Side-chain swaps in a minibinder against SsrA-binding protein

The target was SsrA-binding protein, with this sequence: MPKGSGKVLSQNKKANHDYFIEETYETGIVLQGTEIKSIRAGRVNLKDSFAKIERGEVFLHNMHVSPYEQGNRYNHDPLRTRKLLMHRKEINKLIGLTKEKGYSLVPLKLYLKNGFAKVLLGLGKGKKNYDKREDLKRKDAKREIERAFRDSQKGF

The starting minibinder had this sequence: MSEEEYKKMLKELREMFDKYGEEEELAKYLEENPDIDMDELVSYAIGRVKNKELFDELMQFILDN

The two are predicted to dock like this:
């Protein structure tokens, strides 16, 4: 199946607004207890979450998973740090990039693929150091082209 | 996940663990948790795997699915 395909459970719209995403990585996630049941119910929030490489492993911070009401004597911290699963070759590449190039790792979406929770991790740079006016000009030009196509197809 | 897909993945997981001599502990956990979801089982397992080659194979299994 293609990277990032599956049943989307949560999207991080703020991350796509705040960052230019240059590369993406499909990762697994280590869950505890009944967290997957809350996630399947959509009781998960990726807003303001981020990933960091610590001691050669990738950790997802600030992802909120609500407790599962029916399940457990133990409620886990909804904001606990969670380990992401990622090929060693990819982690090694990201260590260099996040240190030397000023990149950030941000989760873009959480989804189910073949019954497993997956996180699409984005490597990106923050937009506030970029000329937003030029980006808007490119988007406007694209919309103008698309509108012209539609008008020619209507035949009024 | 369908029951058929679950059974197929579980068989594959047990064979993987047996190859590295760690199946017995997985089997005990399954007996204690007969209705466990595959994600929960794998999350338990990957945190307790002792053999590095098994860890890598389990991670690849998760990433490939």
């Amino acid at each position: 199946m293609p990277k990032g395909s599956g049943k989307v459970l949560s999207q991080n719209k703020k991350a796509n607004h705040d960052y230019f995403i240059e590369e993406t990585y499909e990762t697994g996630i280590v869950l505890q207890g009944t967290e997957i049941k809350s996630i399947r119910a959509g009781r998960v929030n990726l807003k303001d979450s981020f990933a960091k490489i610590e001691r050669g492993e990738v950790f997802l911070h600030n992802m909120h998973v609500s407790p599962y009401e029916q399940g457990n004597r133990y409620n886990h911290d909804p904001l606990r740090t969670r380990k992401l699963l990622m090929h060693r070759k990819e982690i090694n590449k990201l260590i260099g990039l996040t240190k030397e190039k000023g990149y950030s790792l941000v989760p873009l979406k959480l989804y189910l693929k073949n019954g497993f929770a997956k996180v699409l991790l984005g490597l990106g740079k923050g937009k506030k150091n970029y000329d937003k006016r030029e980006d808007l000009k490119r988007k406007d030009a694209k919309r103008e082209i698309e509108r012209a196509f539609r008008d020619s197809q209507k035949g009024f | 996940m369908s029951e058929e897909e679950y059974k197929k993945m579980l068989k594959e997981l047990r064979e993987m663990f047996d190859k590295y001599g760690e199946e017995e502990e997985l089997a005990k956990y399954l007996e204690e948790n007969p209705d466990i979801d595959m994600d929960e089982l794998v999350s338990y397992a990957i945190g307790r795997v002792k053999n590095k080659e098994l860890f890598d194979e389990l991670m690849q299994f998760i990433l490939d699915n």

All structures and binding effects described here were inferred by computation, not observed in experiments.

The first variant put histidine in place of the binder's Glu40, which had no steady target contact, and threonine in place of its terminal Asn65, which lay against target Phe116 and made a backbone hydrogen bond to target Asn114. Predicted binding was weaker, so the starting design remained the reference, the best design so far and the base for the next swap. Thr65 kept both contacts and His40 met target Gly33, leaving no clear cause for the loss.

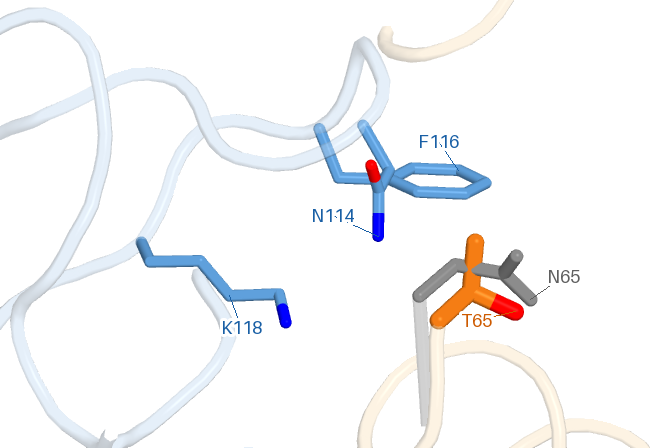
Threonine (orange) in place of binder Asn65 (gray), with target Asn114, Phe116 and Lys118 (blue). Only one of the repeated predictions is pictured each time, with dashes for its possible hydrogen bonds; the discussion ignores those that don't recur across predictions.

Next came glutamine in place of Ile62, a residue in binder helix 4 that rested on target Leu85 and hydrogen-bonded through its backbone to target Lys118. The swap was computed to be very unfavorable. No reliable bound arrangement emerged, probably because a polar amide was a poor partner for the hydrocarbon side chain of Leu85.

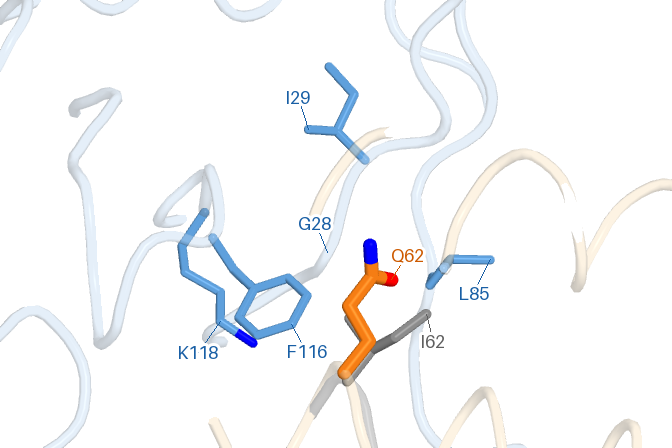
Glutamine in place of binder Ile62, with target Ile29, Leu85, Phe116 and Lys118.

Valine was tried in place of the binder's neighboring Leu63, which touched target Thr27, Leu85, Met86 and His87. This variant scored below the reference. Valine kept the other partners but lost Thr27, suggesting that it was too short to span the patch.

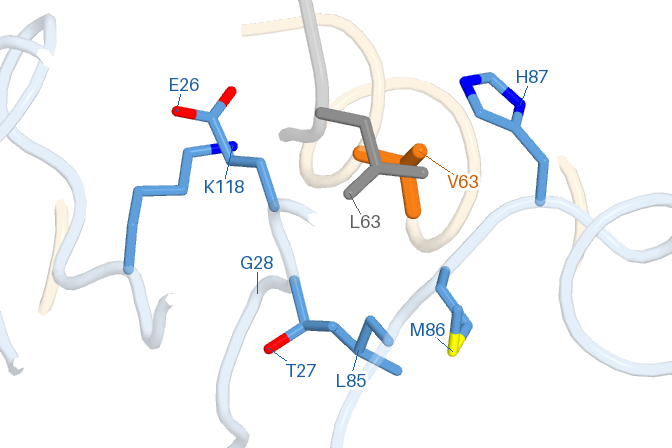
Valine in place of binder Leu63, with target Thr27, Leu85, Met86 and His87.

Tyrosine in place of Asn65 altered the binder's last residue, beside target Asn114 and Phe116. It was expected to reduce affinity sharply. The binder could not be placed with confidence, perhaps because the large ring found no room there.

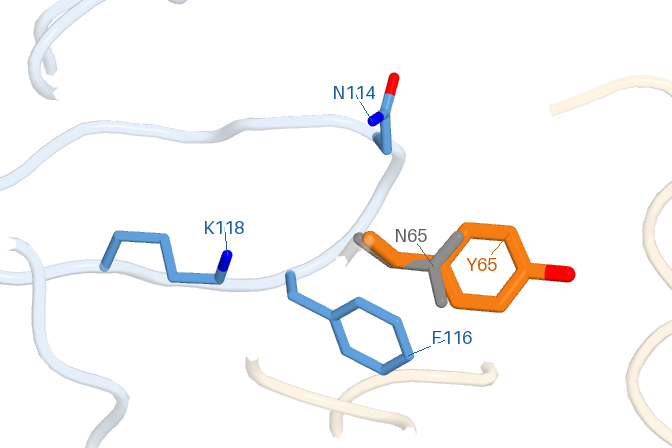
Tyrosine in place of binder Asn65, with target Asn114, Phe116 and Lys118.

Another variant combined glutamate in place of Met9, in binder helix 1, with leucine in place of Val42, in helix 3. Both original residues leaned on target Phe116. Predicted binding was far weaker, and the modelled complex was uncertain. A charge beside the aromatic ring or a bulkier neighbor could each have disturbed the packing, but their effects could not be separated.

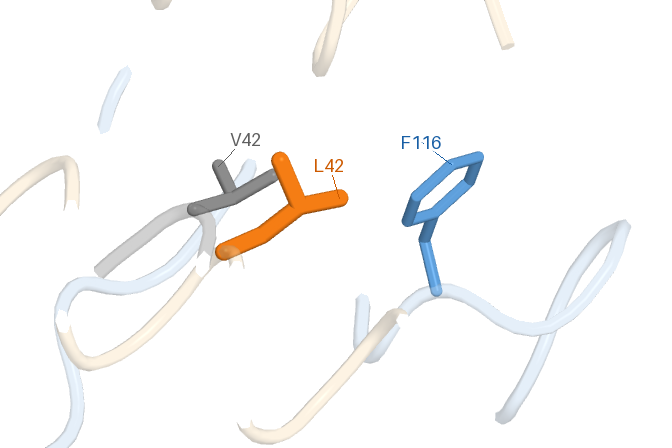
Leucine in place of binder Val42, with target Phe116.

Phenylalanine then went in place of binder Leu63, the residue reaching from target Thr27 to Leu85, Met86 and His87. The variant scored far below the reference and gave no dependable binding geometry. A rigid, flat ring may have fitted this surface less well than branched leucine.

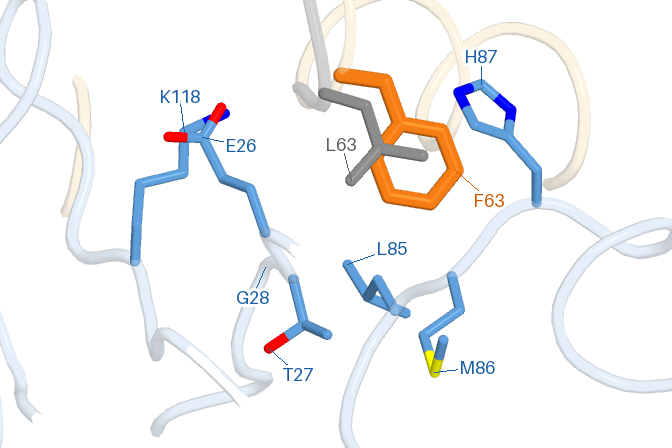
Phenylalanine in place of binder Leu63, with target Thr27, Leu85, Met86 and His87.

In binder helix 3, isoleucine was put in place of Gly47, which had no consistent contact with the target. The swap was predicted to strengthen binding, and this variant became the reference. Ile47 only grazed target Val30, so contact alone explained little. Replacing flexible glycine may also have steadied the helix.

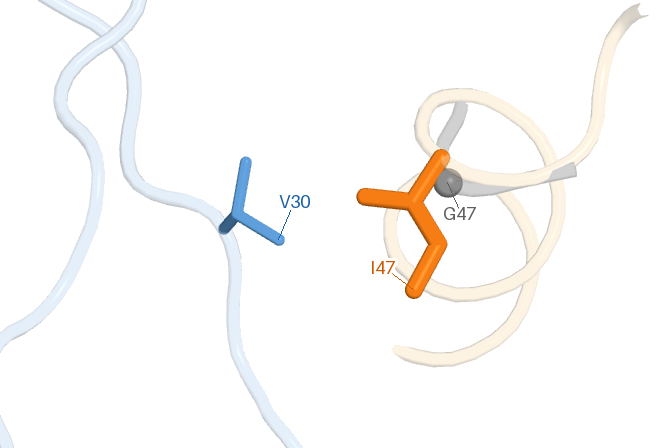
Isoleucine in place of binder Gly47, with target Val30.

With Ile47 carried forward, glutamate was tried in place of binder Ile62, the partner of target Leu85 and Lys118. Predicted binding was much weaker. As with glutamine, no trustworthy complex resulted. Pressing a carboxylate against leucine would strip away its water and offer little in return.

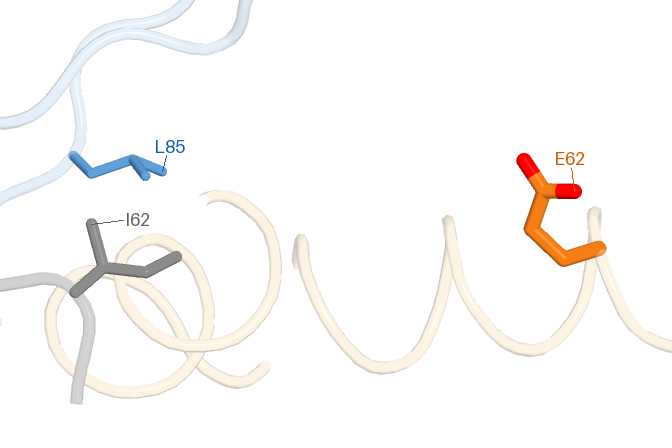
Glutamate in place of binder Ile62, overlaid on the earlier design's pose, with target Leu85.

The next variant paired arginine in place of Glu31, in binder helix 2 and without a steady target partner, with methionine in place of Ile62, against target Leu85. Together they were expected to enhance affinity, and both entered the reference. Arg31 made no lasting contact either. Met62 kept Leu85 and the backbone bond to target Lys118 while also reaching target Phe116. Elsewhere, binder Ile47 settled onto target Val30, and binder Phe61 onto Phe116. Flexible, nonpolar methionine was a plausible source of the gain, although neither swap was tested alone.

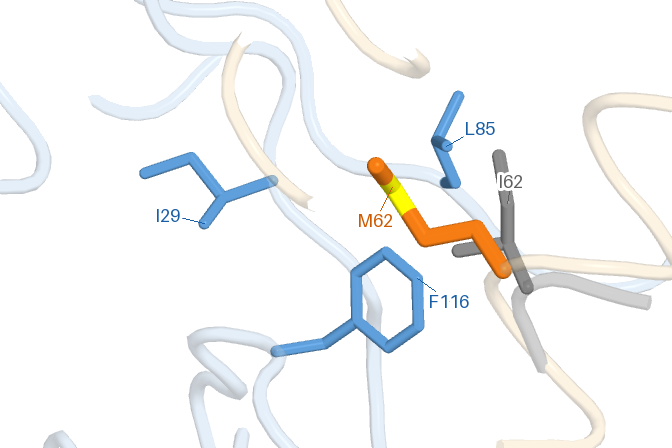
Methionine in place of binder Ile62, with target Ile29, Leu85 and Phe116.

Arginine was then put in place of binder Ile47, which rested on target Val30. This variant scored above the reference and replaced it. Arg47 lay along target Val30 and Gln32 and hydrogen-bonded to the backbone of target Leu31. Binder Ile46 also gained contact with Val30, while binder Leu63 lost a backbone bond to target Lys118. Arginine probably suited the site because its long stem could pack while its tip donated a hydrogen bond.

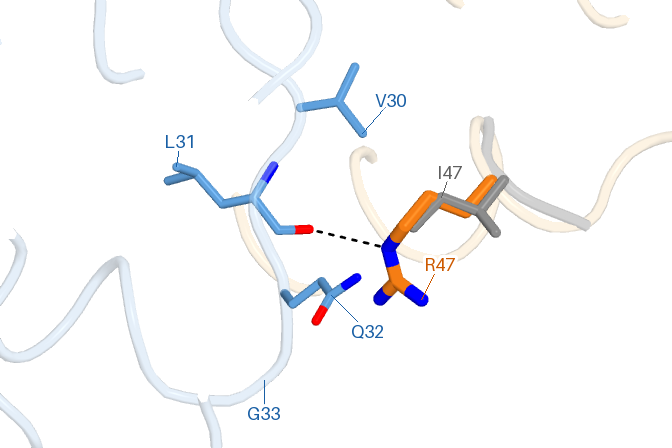
Arginine in place of binder Ile47, with target Val30, Leu31 and Gln32.

Valine in place of Arg47 changed the binder residue now facing target Val30, Leu31 and Gln32. It was computed to be unfavorable. Valine merely brushed Val30, and binder Ile46 lost its contact there too. The short side chain apparently lacked both the reach and the hydrogen-bond donor.

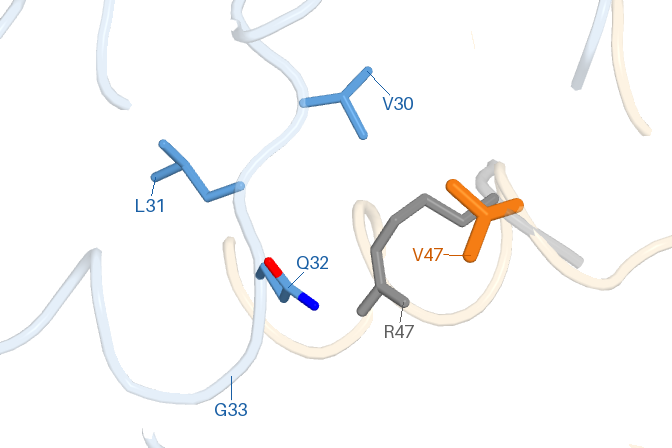
Valine in place of binder Arg47, with target Val30, Leu31 and Gln32.

Histidine in place of binder Glu40 was next tested alone, in a reference where the glutamate touched target Gly33. It was predicted to weaken binding greatly. His40 kept that contact and added a hydrogen bond to the Gly33 backbone, so the contacts did not explain the result. Losing the negative charge may have mattered.

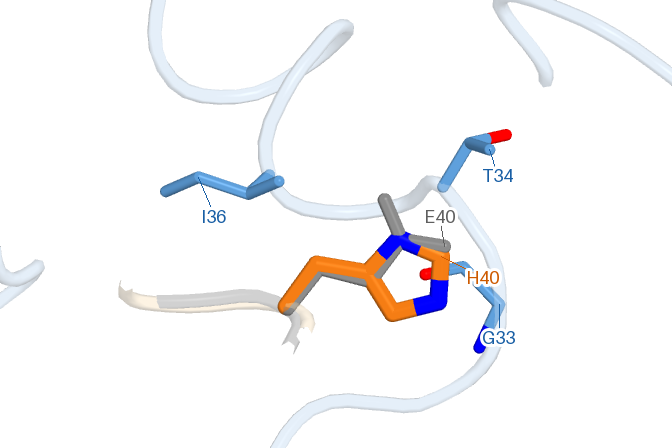
Histidine in place of binder Glu40, with target Gly33, Thr34 and Ile36.

Lysine went in place of binder Met62, which sat against target Leu85 and Phe116. The variant scored far below the reference. Lys62 retained the old contacts, touched target Ile29 and hydrogen-bonded to its backbone, but binder Phe61 came off Phe116. Burying a charge likely cost more than the new bond repaid, in keeping with the other polar swaps here.

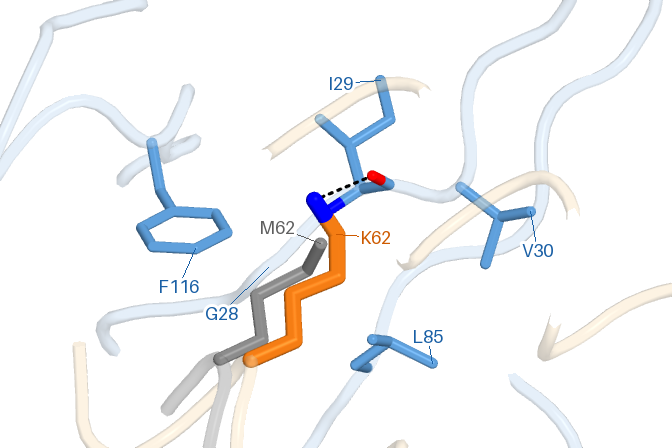
Lysine in place of binder Met62, with target Ile29, Leu85 and Phe116.

A double swap put isoleucine in place of binder Val42 and glutamate in place of binder Asn65, both neighbors of target Phe116. Predicted binding was far weaker. Ile42 still met the ring, but Glu65 lost it along with the backbone bond to target Asn114, which it now hardly touched. Binder Phe61 also left Phe116. Hydrogen bonds gained from binder Gln60 to target His87, and from the binder's Leu63 backbone to target Lys118, seemingly could not offset the thinner packing. Neither swap could be blamed alone.

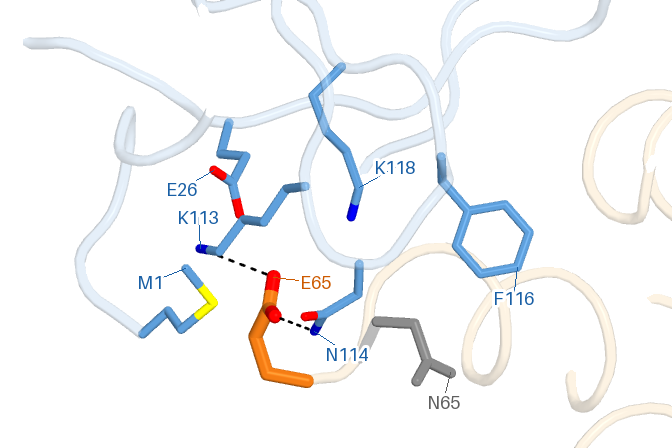
Glutamate in place of binder Asn65, with target Lys113, Asn114, Phe116 and Lys118.

Valine was tried in place of Ser43, in binder helix 3, which touched target Leu31 and hydrogen-bonded to its backbone. The swap was expected to reduce affinity severely. No convincing placement of the binder remained, possibly because valine removed the hydroxyl and added bulk at a close approach.

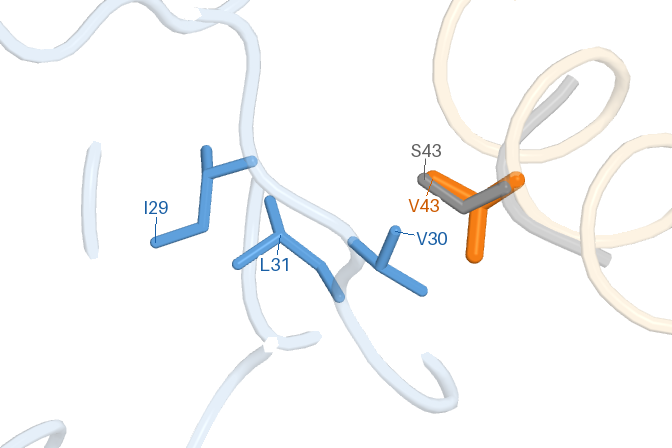
Valine in place of binder Ser43, with target Ile29, Val30 and Leu31.

In binder helix 4, glutamate in place of Phe55 accompanied tyrosine in place of Leu63. Phe55 had skimmed target Lys83, while Leu63 lay on target Leu85, Met86 and His87. The pair was computed to be unfavorable. Those contacts persisted, Tyr63 added a backbone bond to target Lys118, and binder Met1 reached target Gly115, so the contacts offered no explanation. An aromatic ring at position 63 may again have fitted poorly, or removing Phe55 may have loosened the binder's fold.

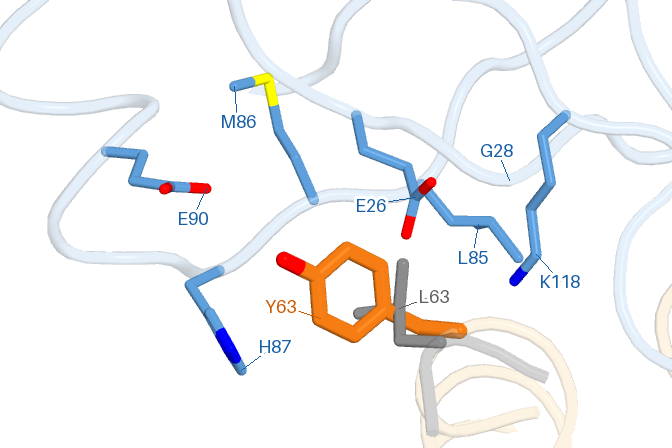
Tyrosine in place of binder Leu63, with target Leu85, Met86, His87 and Lys118.

Asparagine in place of binder Ser43 set a different polar group where serine bonded to the backbone of target Leu31. Predicted binding was much weaker. Asn43 kept that bond and also touched target Val30, while target Ile36 exchanged its contact with binder Asp37 for one with binder Glu40. The larger side chain may have nudged the helix, which together with the valine result suggested that small size mattered here.

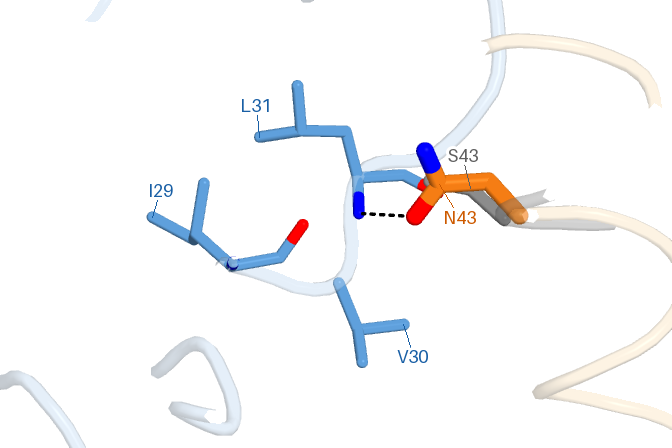
Asparagine in place of binder Ser43, with target Ile29, Val30 and Leu31.

Glutamate was put in place of binder Arg47, the partner of target Val30, Leu31 and Gln32. The variant scored below the reference. Glu47 held only the Val30 contact, probably because it was shorter and its carboxylate could not donate a hydrogen bond to a backbone carbonyl.

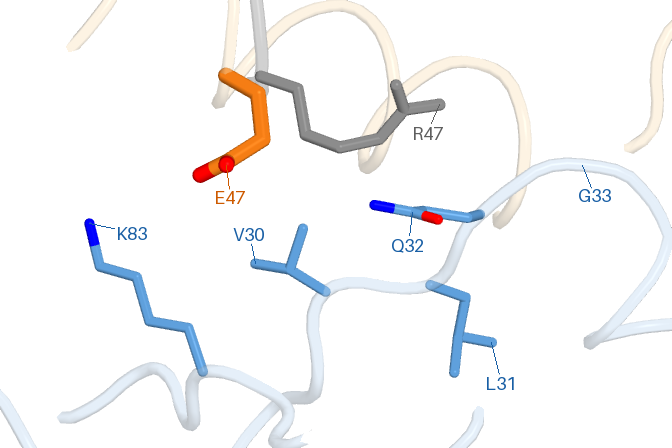
Glutamate in place of binder Arg47, with target Val30, Leu31, Gln32 and Lys83.

The best design overall carried arginine in place of Glu31, arginine in place of Gly47 and methionine in place of Ile62, and its predicted binding was far stronger than that of the start. Its sequence was: MSEEEYKKMLKELREMFDKYGEEEELAKYLRENPDIDMDELVSYAIRRVKNKELFDELMQFMLDN

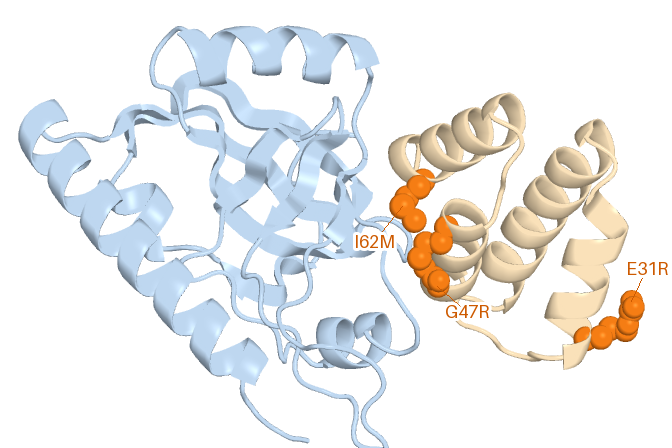
The whole final complex, with the target pale blue, the binder pale orange and side chains that differ from the start as orange spheres.

Taken together, the predictions favored nonpolar packing on two target residues. Phe116 was surrounded by binder Met9, Met38, Val42, Phe61 and Met62, and Leu85 by binder Met59, Met62 and Leu63. Binder position 62 did best with methionine, tested only alongside Arg31, and poorly with polar or charged side chains. Position 63 favored leucine over shorter or aromatic residues, and every variant that replaced Asn65 scored lower.

Along target Val30 to Gly33, the predictions favored hydrogen bonds to the backbone, made by a small serine at binder position 43 and a long arginine at 47. They argued against more bulk at 43, a shorter or acidic residue at 47, and histidine at 40. The best design also kept a salt bridge from binder Asp37 to target Arg40 and a hydrogen bond from binder Asp39 to the backbone of target Ala117, though neither position was varied. Extra contacts alone did not ensure stronger predicted binding when a side chain's size or charge seemed ill suited to its site.